# Mutating an antibody Fv against a DUF6916 domain

The target is a DUF6916 domain-containing protein from Bacteroidota, possibly just one domain of it.

Target sequence: MDITLLSADNFNSLLNAVFTIKFSEEIQLDAELISVTEFNSYSPLQRTPFSLVFRTQQKNEYYQQGIFTVIHPEEGNLELFLTPLGFDEAGMKYEAVFS

Starting Fv: VH: QVQLQQSDAELVKPGASVKISCKASGYDFTRYAMHWVKQKPEQGLEWIGYIIPFYGAAKYNEKFKGKATLTADKSSSTAYMQLNSLTSEDSAVYFCKMGSAYYWGQGTTLTVSS VL: DIVMTQSQKFMSTSLGNRVSVTCKASQNIGIMLAWFQQKPGQSPKTLIYSASTRFSGVPDRFTGSGSGTDFTLTINNVQSEDLAEYFCQQDYNTPYTFGGGTKLEIK

Predicted starting complex, target first:
């Protein structure tokens, strides 16, 4: 899937839906989409930049930034650069930025 | 085993440009950002930016915008940093680093001298 | 920018002792902190990431602790090969800033 064609609207209806993040061939974790945020900044693409935050149920470990497969319930697999943001009470948060 | 092999030391004149390479092996080059770090003996370590080889997209420390340009060649598993308009303040050791905190290259010493 | 402060620039200890290197962030960074070791004439090596997770191959006498703004690298049973400079770095928000370093000497 070409991520340059996606916008925040592609994800707004999926807020709180469960995605799957494949961190390795052996490790796949469920992750809730907990936010979709547009921001007012320059983008070389013809879309408003936005970010997604996914939350796994990890409590005492996490994976460092990298390209991971995020399995979209409807759009198929996405190769996203995820950056860990830290734990909250429910798990580890990861951010994908679409600029 | 992961290995980051950087290009050899450079001695260059002020005003020139240099391109430092970092060849990766032992992992999937496209899956991790390649970070670049500057070290001067008395000024410590400074984060320059990273390149995401999968996208070809880079993120920069604002201090280094215009000074550094980060690129990657997926076919050779090699990241590059070009430094422009060199001055003596650019004399330093430059490291590539896999991800935010995994493996470091051996360093490339840049000396800018007339 | 997040300022990372290592207030002790130099520390001296004896073999077998326990030492603690501290790092303070100018704002809450959760656990998004790494520790690196740089021996004289060498490149840095990763010791700890995520505040407390040892990187592959790192001896268990190195431990990291803390969260929020205050972080500690503890070296138990100091060995002669631990002569090095130790840096923290936050990876919470760009620019990913480093602490100023702490040089550990073995007397």
């Amino acid at each position: 899937m070409d991520i340059t064609l996606l916008s925040a609207d592609n994800f707004n209806s999926l807020l709180n839906a469960v995605f799957t993040i494949k961190f390795s061939e052996e490790i796949q974790l469920d992750a809730e989409l907990i936010s979709v945020t547009e921001f007012n900044s320059y983008s070389p693409l013809q879309r408003t930049p936005f970010s997604l935050v996914f939350r796994t149920q990890q409590k005492n470990e996490y994976y460092q930034q990298g390209i991971f497969t995020v399995i979209h319930p409807e759009e198929g697999n996405l190769e996203l650069f995820l950056t860990p943001l830290g734990f909250d009470e429910a798990g580890m948060k990861y951010e994908a930025v679409f600029s | 085993q992961v290995q980051l092999q950087q290009s050899d030391a450079e001695l260059v004149k002020p005003g020139a440009s240099v391109k430092i390479s970092c060849k990766a092996s032992g992992y999937d080059f496209t899956r991790y950002a390649m970070h670049w770090v500057k070290q001067k003996p008395e000024q410590g370590l400074e984060w320059i930016g990273y390149i995401i080889p999968f996208y070809g997209a880079a993120k920069y420390n604002e201090k280094f915008k215009g000074k550094a340009t980060l690129t990657a060649d997926k076919s050779s598993s090699t990241a590059y940093m070009q430094l422009n308009s060199l001055t003596s303040e650019d004399s330093a050791v430059y490291f590539c680093k896999m991800g935010s905190a995994y493996y470091w290259g051996q360093g490339t010493t840049l000396t800018v001298s007339s | 920018d997040i300022v990372m402060t290592q207030s002790q620039k130099f520390m001296s200890t004896s073999l077998g002792n326990r030492v603690s290197v501290t790092c303070k962030a100018s704002q809450n960074i959760g656990i998004m902190l790494a520790w690196f070791q740089q021996k004289p004439g060498q490149s840095p090596k990763t010791l700890i990431y995520s505040a407390s997770t040892r990187f592959s191959g790192v001896p268990d006498r190195f431990t990291g602790s803390g969260s929020g703004t205050d972080f500690t690298l503890t070296i138990n049973n100091v060995q002669s090969e631990d002569l090095a400079e130790y840096f923290c770095q936050q990876d919470y928000n760009t620019p990913y800033t480093f602490g100023g370093g702490t040089k550990l000497e073995i007397k």

Numbering runs sequentially along each chain, without an antibody numbering scheme. All structures and binding outcomes here are computed rather than measured.

The starting Fv sits across the target's strands and a neighboring loop. In CDR-H2, heavy Tyr50, Ile52, Phe54 and Tyr55 cover a patch built around target Ile67 and Phe81, while heavy Arg31 pairs with target Glu79. CDR-H3 meets the loop at target Gln64 and Gln65, and the light chain rests on target Tyr62, Pro84 and Phe87. This design is the first running best.

## Heavy Arg31Asn and light Asp91Glu

Evaluating this mutant suggests far poorer binding. In the running best, heavy Arg31 lies against target Ile67, hydrogen bonds to its backbone and forms a salt bridge with target Glu79. Light Asp91, in CDR-L3, has no stable contact. The mutant cannot be placed reliably on the target. Short, neutral asparagine cannot supply the salt bridge, a plausible cost, though the two mutations are not separated.

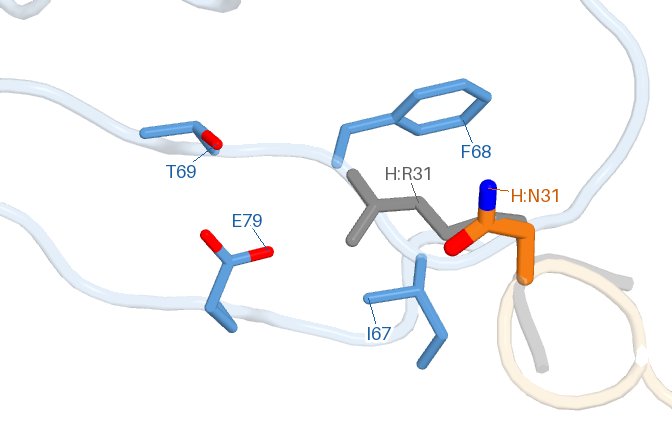
Heavy Arg31Asn with target Ile67, Phe68, Thr69 and Glu79; close-ups show the old side chain in gray, the new in orange and target residues in blue. Each close-up shows one of several predicted models, with close polar atoms joined by dashes; the text counts only contacts that most of the models share.

## Heavy Ile52Leu and light Tyr92Gly

This pair is predicted to be very unfavorable for binding. Heavy Ile52 packs against target Ile67 and Phe81, while light Tyr92 only grazes target Leu85. No dependable binding pose emerges. Leucine branches farther from the backbone than isoleucine and may fit the patch differently, while glycine removes a ring and could loosen CDR-L3.

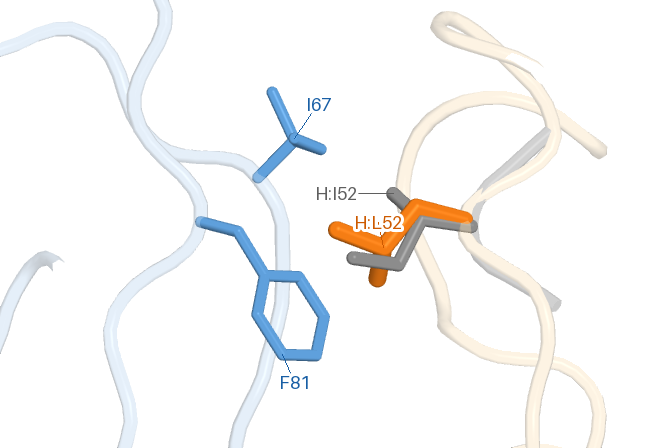
Heavy Ile52Leu, laid onto the earlier design's pose, with target Ile67 and Phe81.

## Heavy Ile52Met and light Ile31Arg

The expected affinity of this mutant trails that of the running best by far, and its placement is uncertain. Both isoleucines meet aromatic rings: heavy Ile52 at target Phe81, and light Ile31 at target Tyr62 and Phe87. Methionine is more flexible, and arginine brings charge to a largely nonpolar contact. Either could upset the packing.

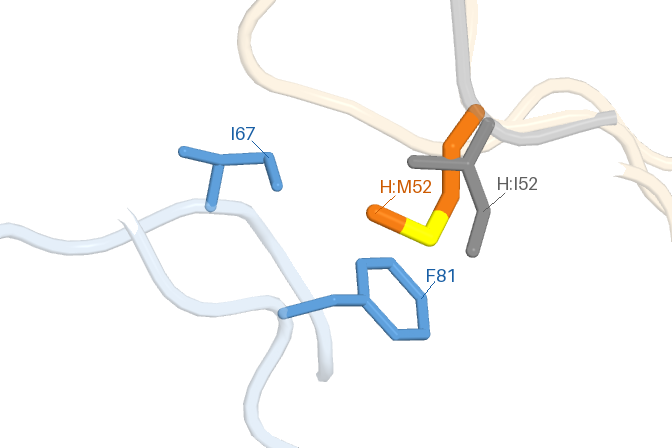
Heavy Ile52Met, laid onto the earlier design's pose, with target Ile67 and Phe81.

## Heavy Tyr32Leu and light Ile31Tyr

This mutant is predicted to bind much more loosely than the running best, with no trustworthy pose. Heavy Tyr32 only brushes target Gln65, although it may help shape CDR-H1. At light 31, tyrosine puts a broad ring where compact isoleucine meets target Tyr62 and Phe87, so crowding is one possible explanation.

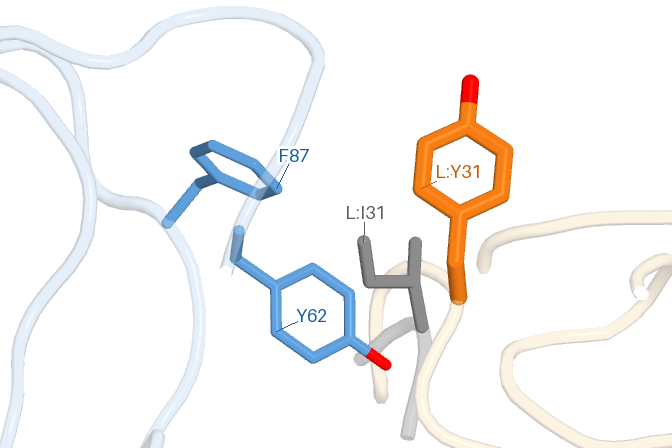
Light Ile31Tyr with target Tyr62 and Phe87.

## Heavy His35Tyr and heavy Phe54Arg

Predicted affinity drops sharply. Heavy His35 hydrogen bonds to target Gln65, and the longer tyrosine may not fit that spacing. Heavy Phe54 lies against target Ile67 and Glu79. Arginine could in principle pair with the glutamate, but the mutant yields no reliable complex in which to see this.

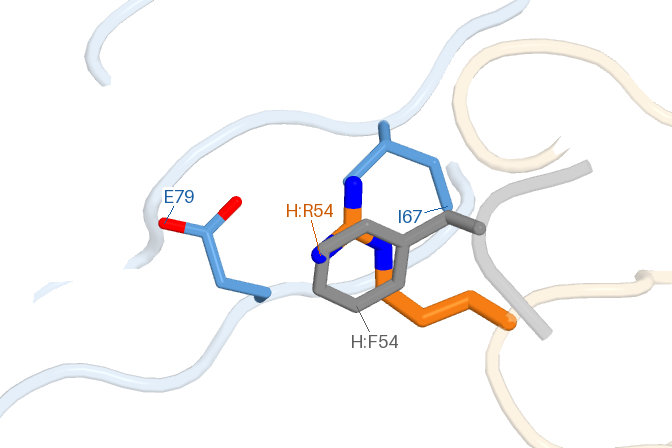
Heavy Phe54Arg with target Ile67 and Glu79.

## Heavy Ala33His and light Ser50Val

The calculations suggest much weaker binding, and the pose is unresolved. Heavy Ala33 touches target Phe81 with only a methyl group, so histidine may lack room. In CDR-L2, light Ser50 both contacts and hydrogen bonds to target Tyr62, and valine has no hydroxyl to offer. The starting Fv remains the running best.

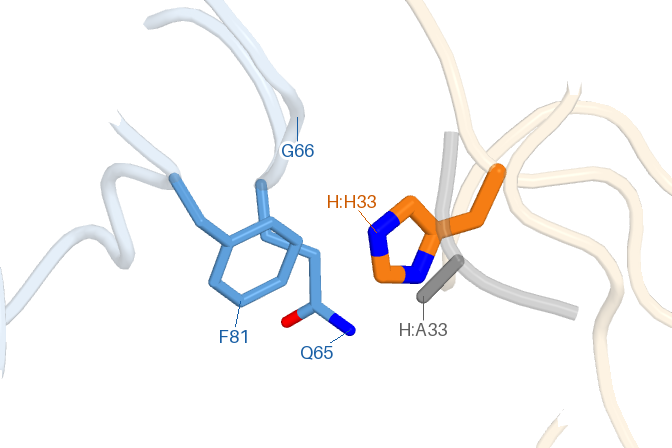
Heavy Ala33His with target Gln65, Gly66 and Phe81.

## Heavy Phe54Tyr and heavy Ala57Gly

These mutations are predicted to be favorable for binding. Heavy Tyr54 keeps phenylalanine's packing against target Ile67 and Glu79, and its hydroxyl may suit this partly polar spot. Heavy 57 makes no lasting contact as alanine or glycine. Elsewhere, light Ser50 gains a hydrogen bond to target Gln64. The contacts at the mutated positions do not explain the gain. Both mutations carry forward into a new running best.

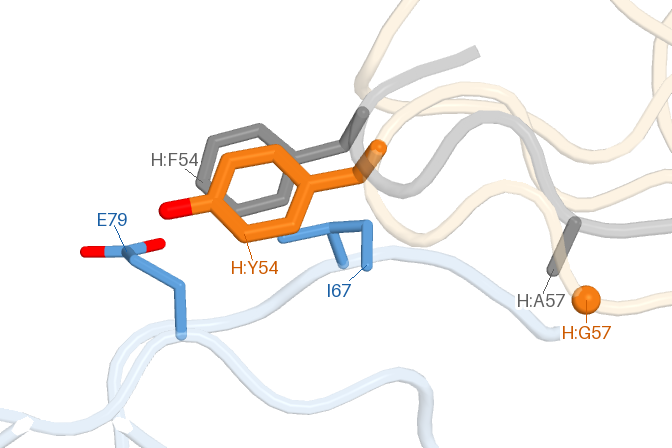
Heavy Phe54Tyr and Ala57Gly with target Ile67 and Glu79.

## Heavy Gly99Asn and light Asp91Glu

The modelled affinity of this mutant exceeds that of the running best. Heavy Gly99, in CDR-H3, has no stable contact, whereas Asn99 packs against target Gln65 and hydrogen bonds to its backbone. Light Asp91 now skims target Tyr62 and Gln64, and glutamate, one carbon longer, hydrogen bonds to both. Light Tyr49 and Ser50 give up their contacts with target Gln64.

Both new side chains appear to reach polar partners their predecessors could not, and both are kept. Light Asp91Glu also appears in the first mutant, so that result more likely reflects heavy Arg31Asn, although the background differs.

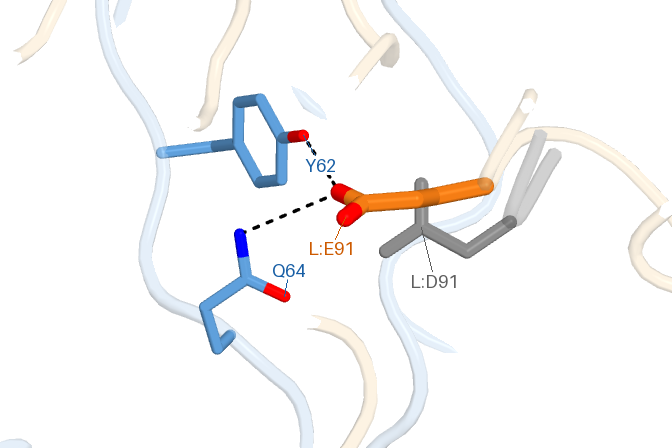
Light Asp91Glu with target Tyr62 and Gln64.

## Heavy Arg31Trp and light Glu91Phe

This mutant is expected to bind far less tightly than the running best, and no credible pose is found. Tryptophan cannot replace heavy Arg31's salt bridge to target Glu79. Phenylalanine cannot make light Glu91's hydrogen bonds to target Tyr62 and Gln64. Added hydrophobic bulk seems a poor trade for these polar pairings.

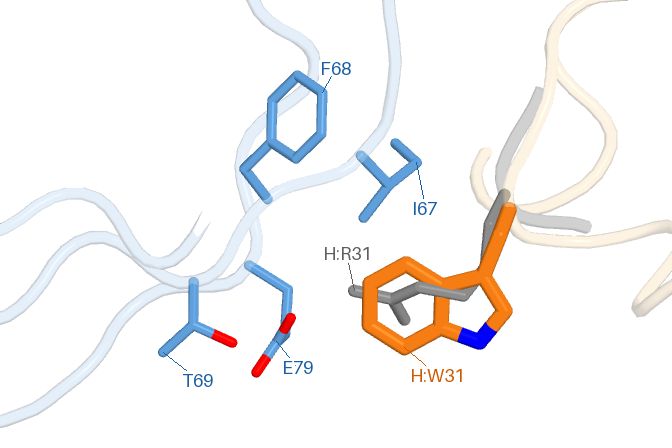
Heavy Arg31Trp with target Ile67, Phe68, Thr69 and Glu79.

## Heavy Ala33Gly, heavy Tyr50Trp and heavy Tyr102Arg

Predicted affinity falls steeply, and the complex becomes uncertain. Heavy Ala33 and Tyr50 both touch target Phe81, so removing a methyl and enlarging a ring reshapes that contact twice over. Arginine also replaces the ring that heavy Tyr102 lays against target Gln64. Any of the three could be responsible.

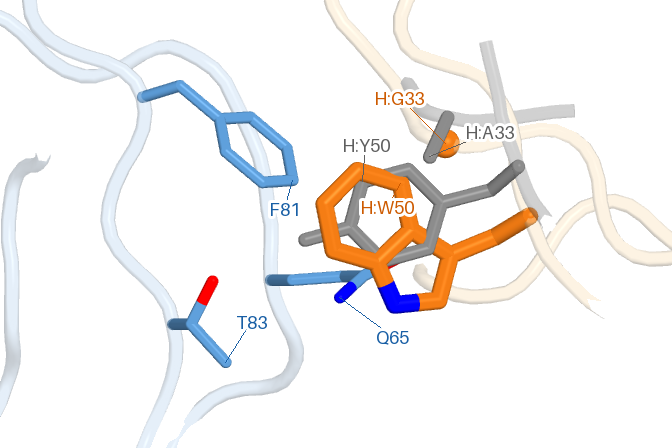
Heavy Tyr50Trp and Ala33Gly with target Gln65, Phe81 and Thr83.

## Light Leu33Gln and light Tyr96His

Modelling suggests poorer binding. Light 33 has no consistent target contact before or after. Light Tyr96 just reaches target Gln65 and Thr83, and the smaller histidine loses even that. Such faint contacts explain little. Leucine at this position usually faces the domain core, so glutamine may disturb the support for CDR-L1.

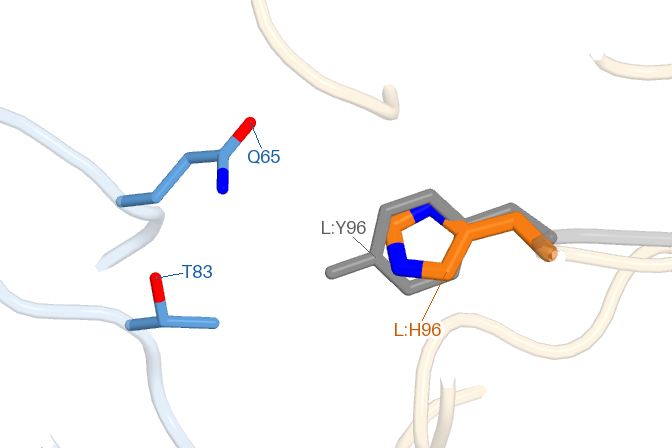
Light Tyr96His with target Gln65 and Thr83.

## Heavy Tyr50Phe, heavy Tyr54Lys and light Tyr92Trp

This combination is predicted to be unfavorable for binding. Heavy Phe50 still meets target Phe81. Heavy Lys54 stays against target Ile67 and trades tyrosine's packing on target Glu79 for a salt bridge. Light Trp92 settles on target Gly86, which tyrosine only brushes. Light Met32 also gains target Gly86, and light Tyr49 regains target Gln64.

However, heavy Arg31 loses its backbone-to-backbone hydrogen bond with target Ile67, and heavy Tyr55 loses its packing and hydrogen bond with target Phe81. These losses along the strands may outweigh the new contacts.

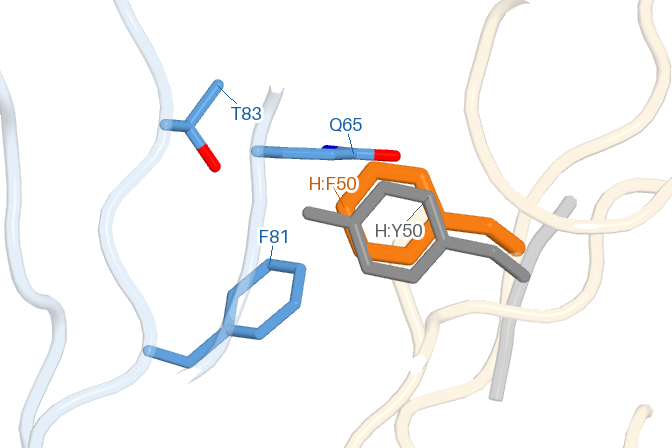
Heavy Tyr50Phe with target Gln65, Phe81 and Thr83.

## Heavy Tyr54Asn and light Ile31Met

The computed affinity lags far behind that of the running best. Heavy Asn54 keeps target Ile67 but loses Glu79. Light Met31 keeps target Tyr62 and Phe87 and extends to Asn60 and Glu61, while light Tyr49 and Ser50 recover contacts with target Gln64. Touching more residues is evidently not enough. Losing the ring at heavy 54 may matter, but the contacts hardly account for so large a drop.

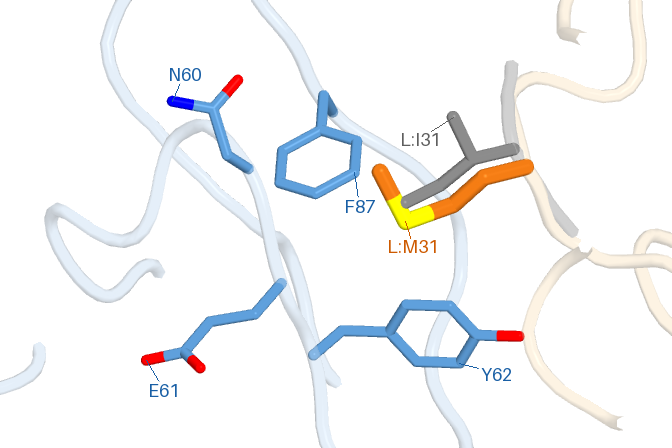
Light Ile31Met with target Asn60, Glu61, Tyr62 and Phe87.

## Heavy Tyr50Gln and heavy Asn99Ala

This mutant is predicted to be a much looser binder, with no well-defined pose. Glutamine removes the ring that heavy Tyr50 sets against target Phe81. Alanine removes the amide of heavy Asn99, which packs against target Gln65 and bonds to its backbone. The strand patch and the loop plausibly both lose support.

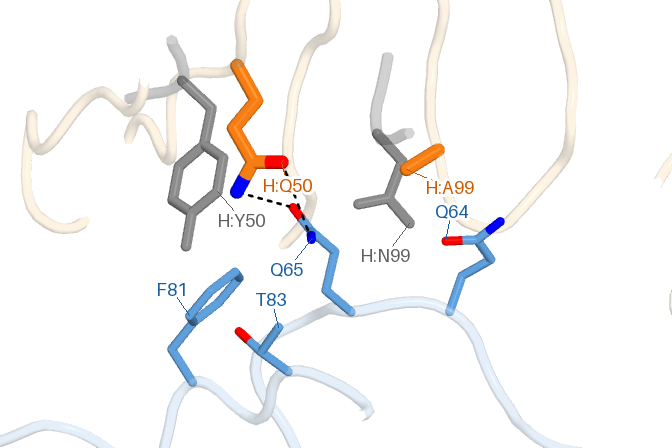
Heavy Tyr50Gln and Asn99Ala with target Gln64, Gln65, Phe81 and Thr83.

## Heavy Ser100Glu, light Ile29Val and light Ser52Thr

Predicted affinity goes up. Heavy Ser100 offers a hydrogen bond to target Gln64. Glu100 bonds to that residue through the backbone, packs against both Gln64 and Gln65, and hydrogen bonds to the Gln65 backbone. Heavy Ala33 gains contact with target Gln65, and heavy Ala101 recovers its backbone hydrogen bond to target Gln64.

Neither light-chain position holds a contact before or after. Glutamate's reach along the loop is the likeliest explanation, though it is not tested alone. All three mutations join the running best.

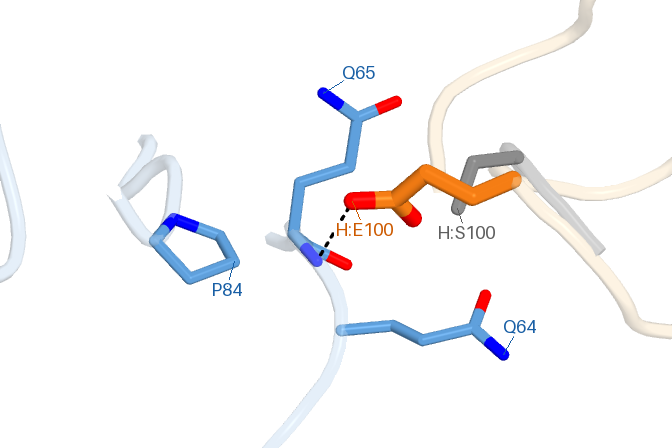
Heavy Ser100Glu with target Gln64, Gln65 and Pro84.

## Heavy Tyr54Leu, heavy Tyr55Phe and light Tyr49Gly

The calculations point to far poorer binding and give no reliable placement. Heavy Tyr55 packs against target Ile3, Ile67 and Phe81 and hydrogen bonds to the backbones of Glu79 and Phe81. Phenylalanine keeps the ring but lacks the hydroxyl that presumably makes those bonds. Leucine takes away heavy Tyr54's ring beside target Ile67 and Glu79. Light Tyr49, a framework residue, only grazes target Gln64, but glycine could leave a cavity there.

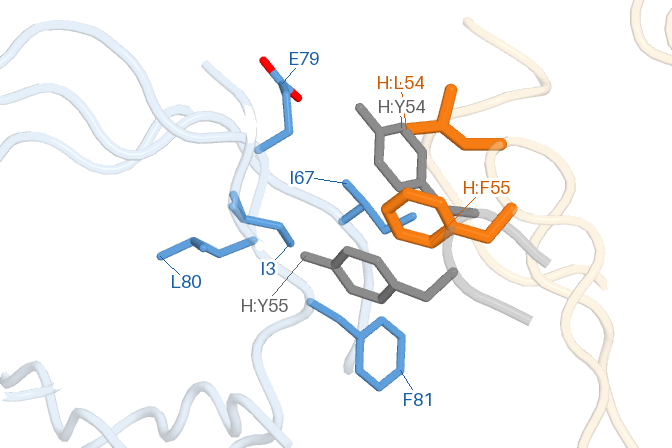
Heavy Tyr55Phe and Tyr54Leu with target Ile3, Ile67, Glu79, Leu80 and Phe81.

## Heavy Glu100Asp and heavy Tyr102Asp

This pair is predicted to be strongly unfavorable for binding. Heavy Asp100 still touches target Gln64 but loses glutamate's hydrogen bonds and its contact with Gln65. Heavy Asp102 loses tyrosine's hold on target Gln64, and heavy Ala33 parts from target Gln65. Light Glu91 regains a hydrogen bond to target Gln64, which does not compensate. Since aspartate keeps the charge at heavy 100, length probably matters there, though the lost ring may contribute too.

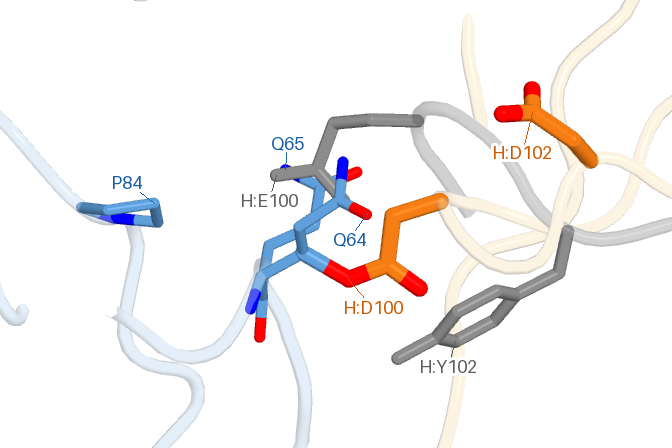
Heavy Glu100Asp and Tyr102Asp with target Gln64, Gln65 and Pro84.

## The best design and what the target wants

The overall best carries heavy Phe54Tyr, Ala57Gly, Gly99Asn and Ser100Glu, with light Ile29Val, Ser52Thr and Asp91Glu. It is predicted to bind far better than the starting Fv, with a confidently modelled interface.

Final Fv: VH: QVQLQQSDAELVKPGASVKISCKASGYDFTRYAMHWVKQKPEQGLEWIGYIIPYYGGAKYNEKFKGKATLTADKSSSTAYMQLNSLTSEDSAVYFCKMNEAYYWGQGTTLTVSS VL: DIVMTQSQKFMSTSLGNRVSVTCKASQNVGIMLAWFQQKPGQSPKTLIYSATTRFSGVPDRFTGSGSGTDFTLTINNVQSEDLAEYFCQQEYNTPYTFGGGTKLEIK

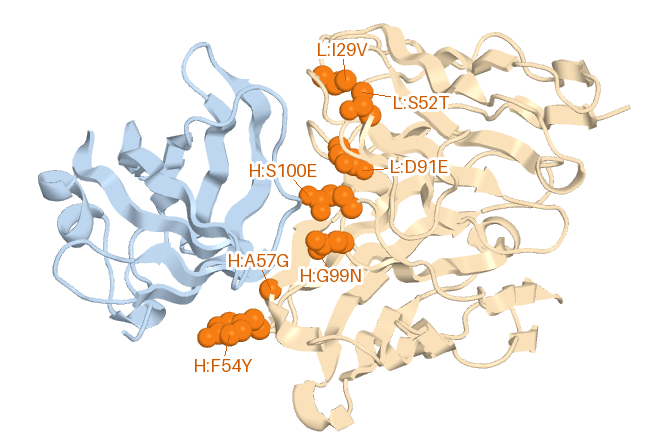
The whole final complex, with the target in pale blue, the binder in pale orange and side chains that differ from the start as orange spheres.

On the target's Ile67 and Phe81 patch, the predictions favor close nonpolar packing: tyrosines at heavy 50, 54 and 55, isoleucine at heavy 52 and a small alanine at heavy 33. Heavy Tyr55 and Arg31 add hydrogen bonds to the strand backbones, and the arginine pairs with target Glu79.

At target Gln64 and Gln65, they favor polar side chains with enough reach, namely heavy Asn99 and Glu100, supported by heavy His35 and the ring of Tyr102. Around target Tyr62, Pro84 and Phe87, they favor keeping light Ile31, Met32 and Ser50. Light Glu91 is retained, but its hydrogen bonds do not persist in the final model, so its role is less certain.

Because mutations come in groups, these preferences are inferences. The predictions argue against removing the ring at heavy 54, replacing heavy Arg31, shortening heavy 99 or 100, and adding bulk to snug sites. They also weigh against accepting new peripheral contacts at the cost of hydrogen bonds to the target's backbone.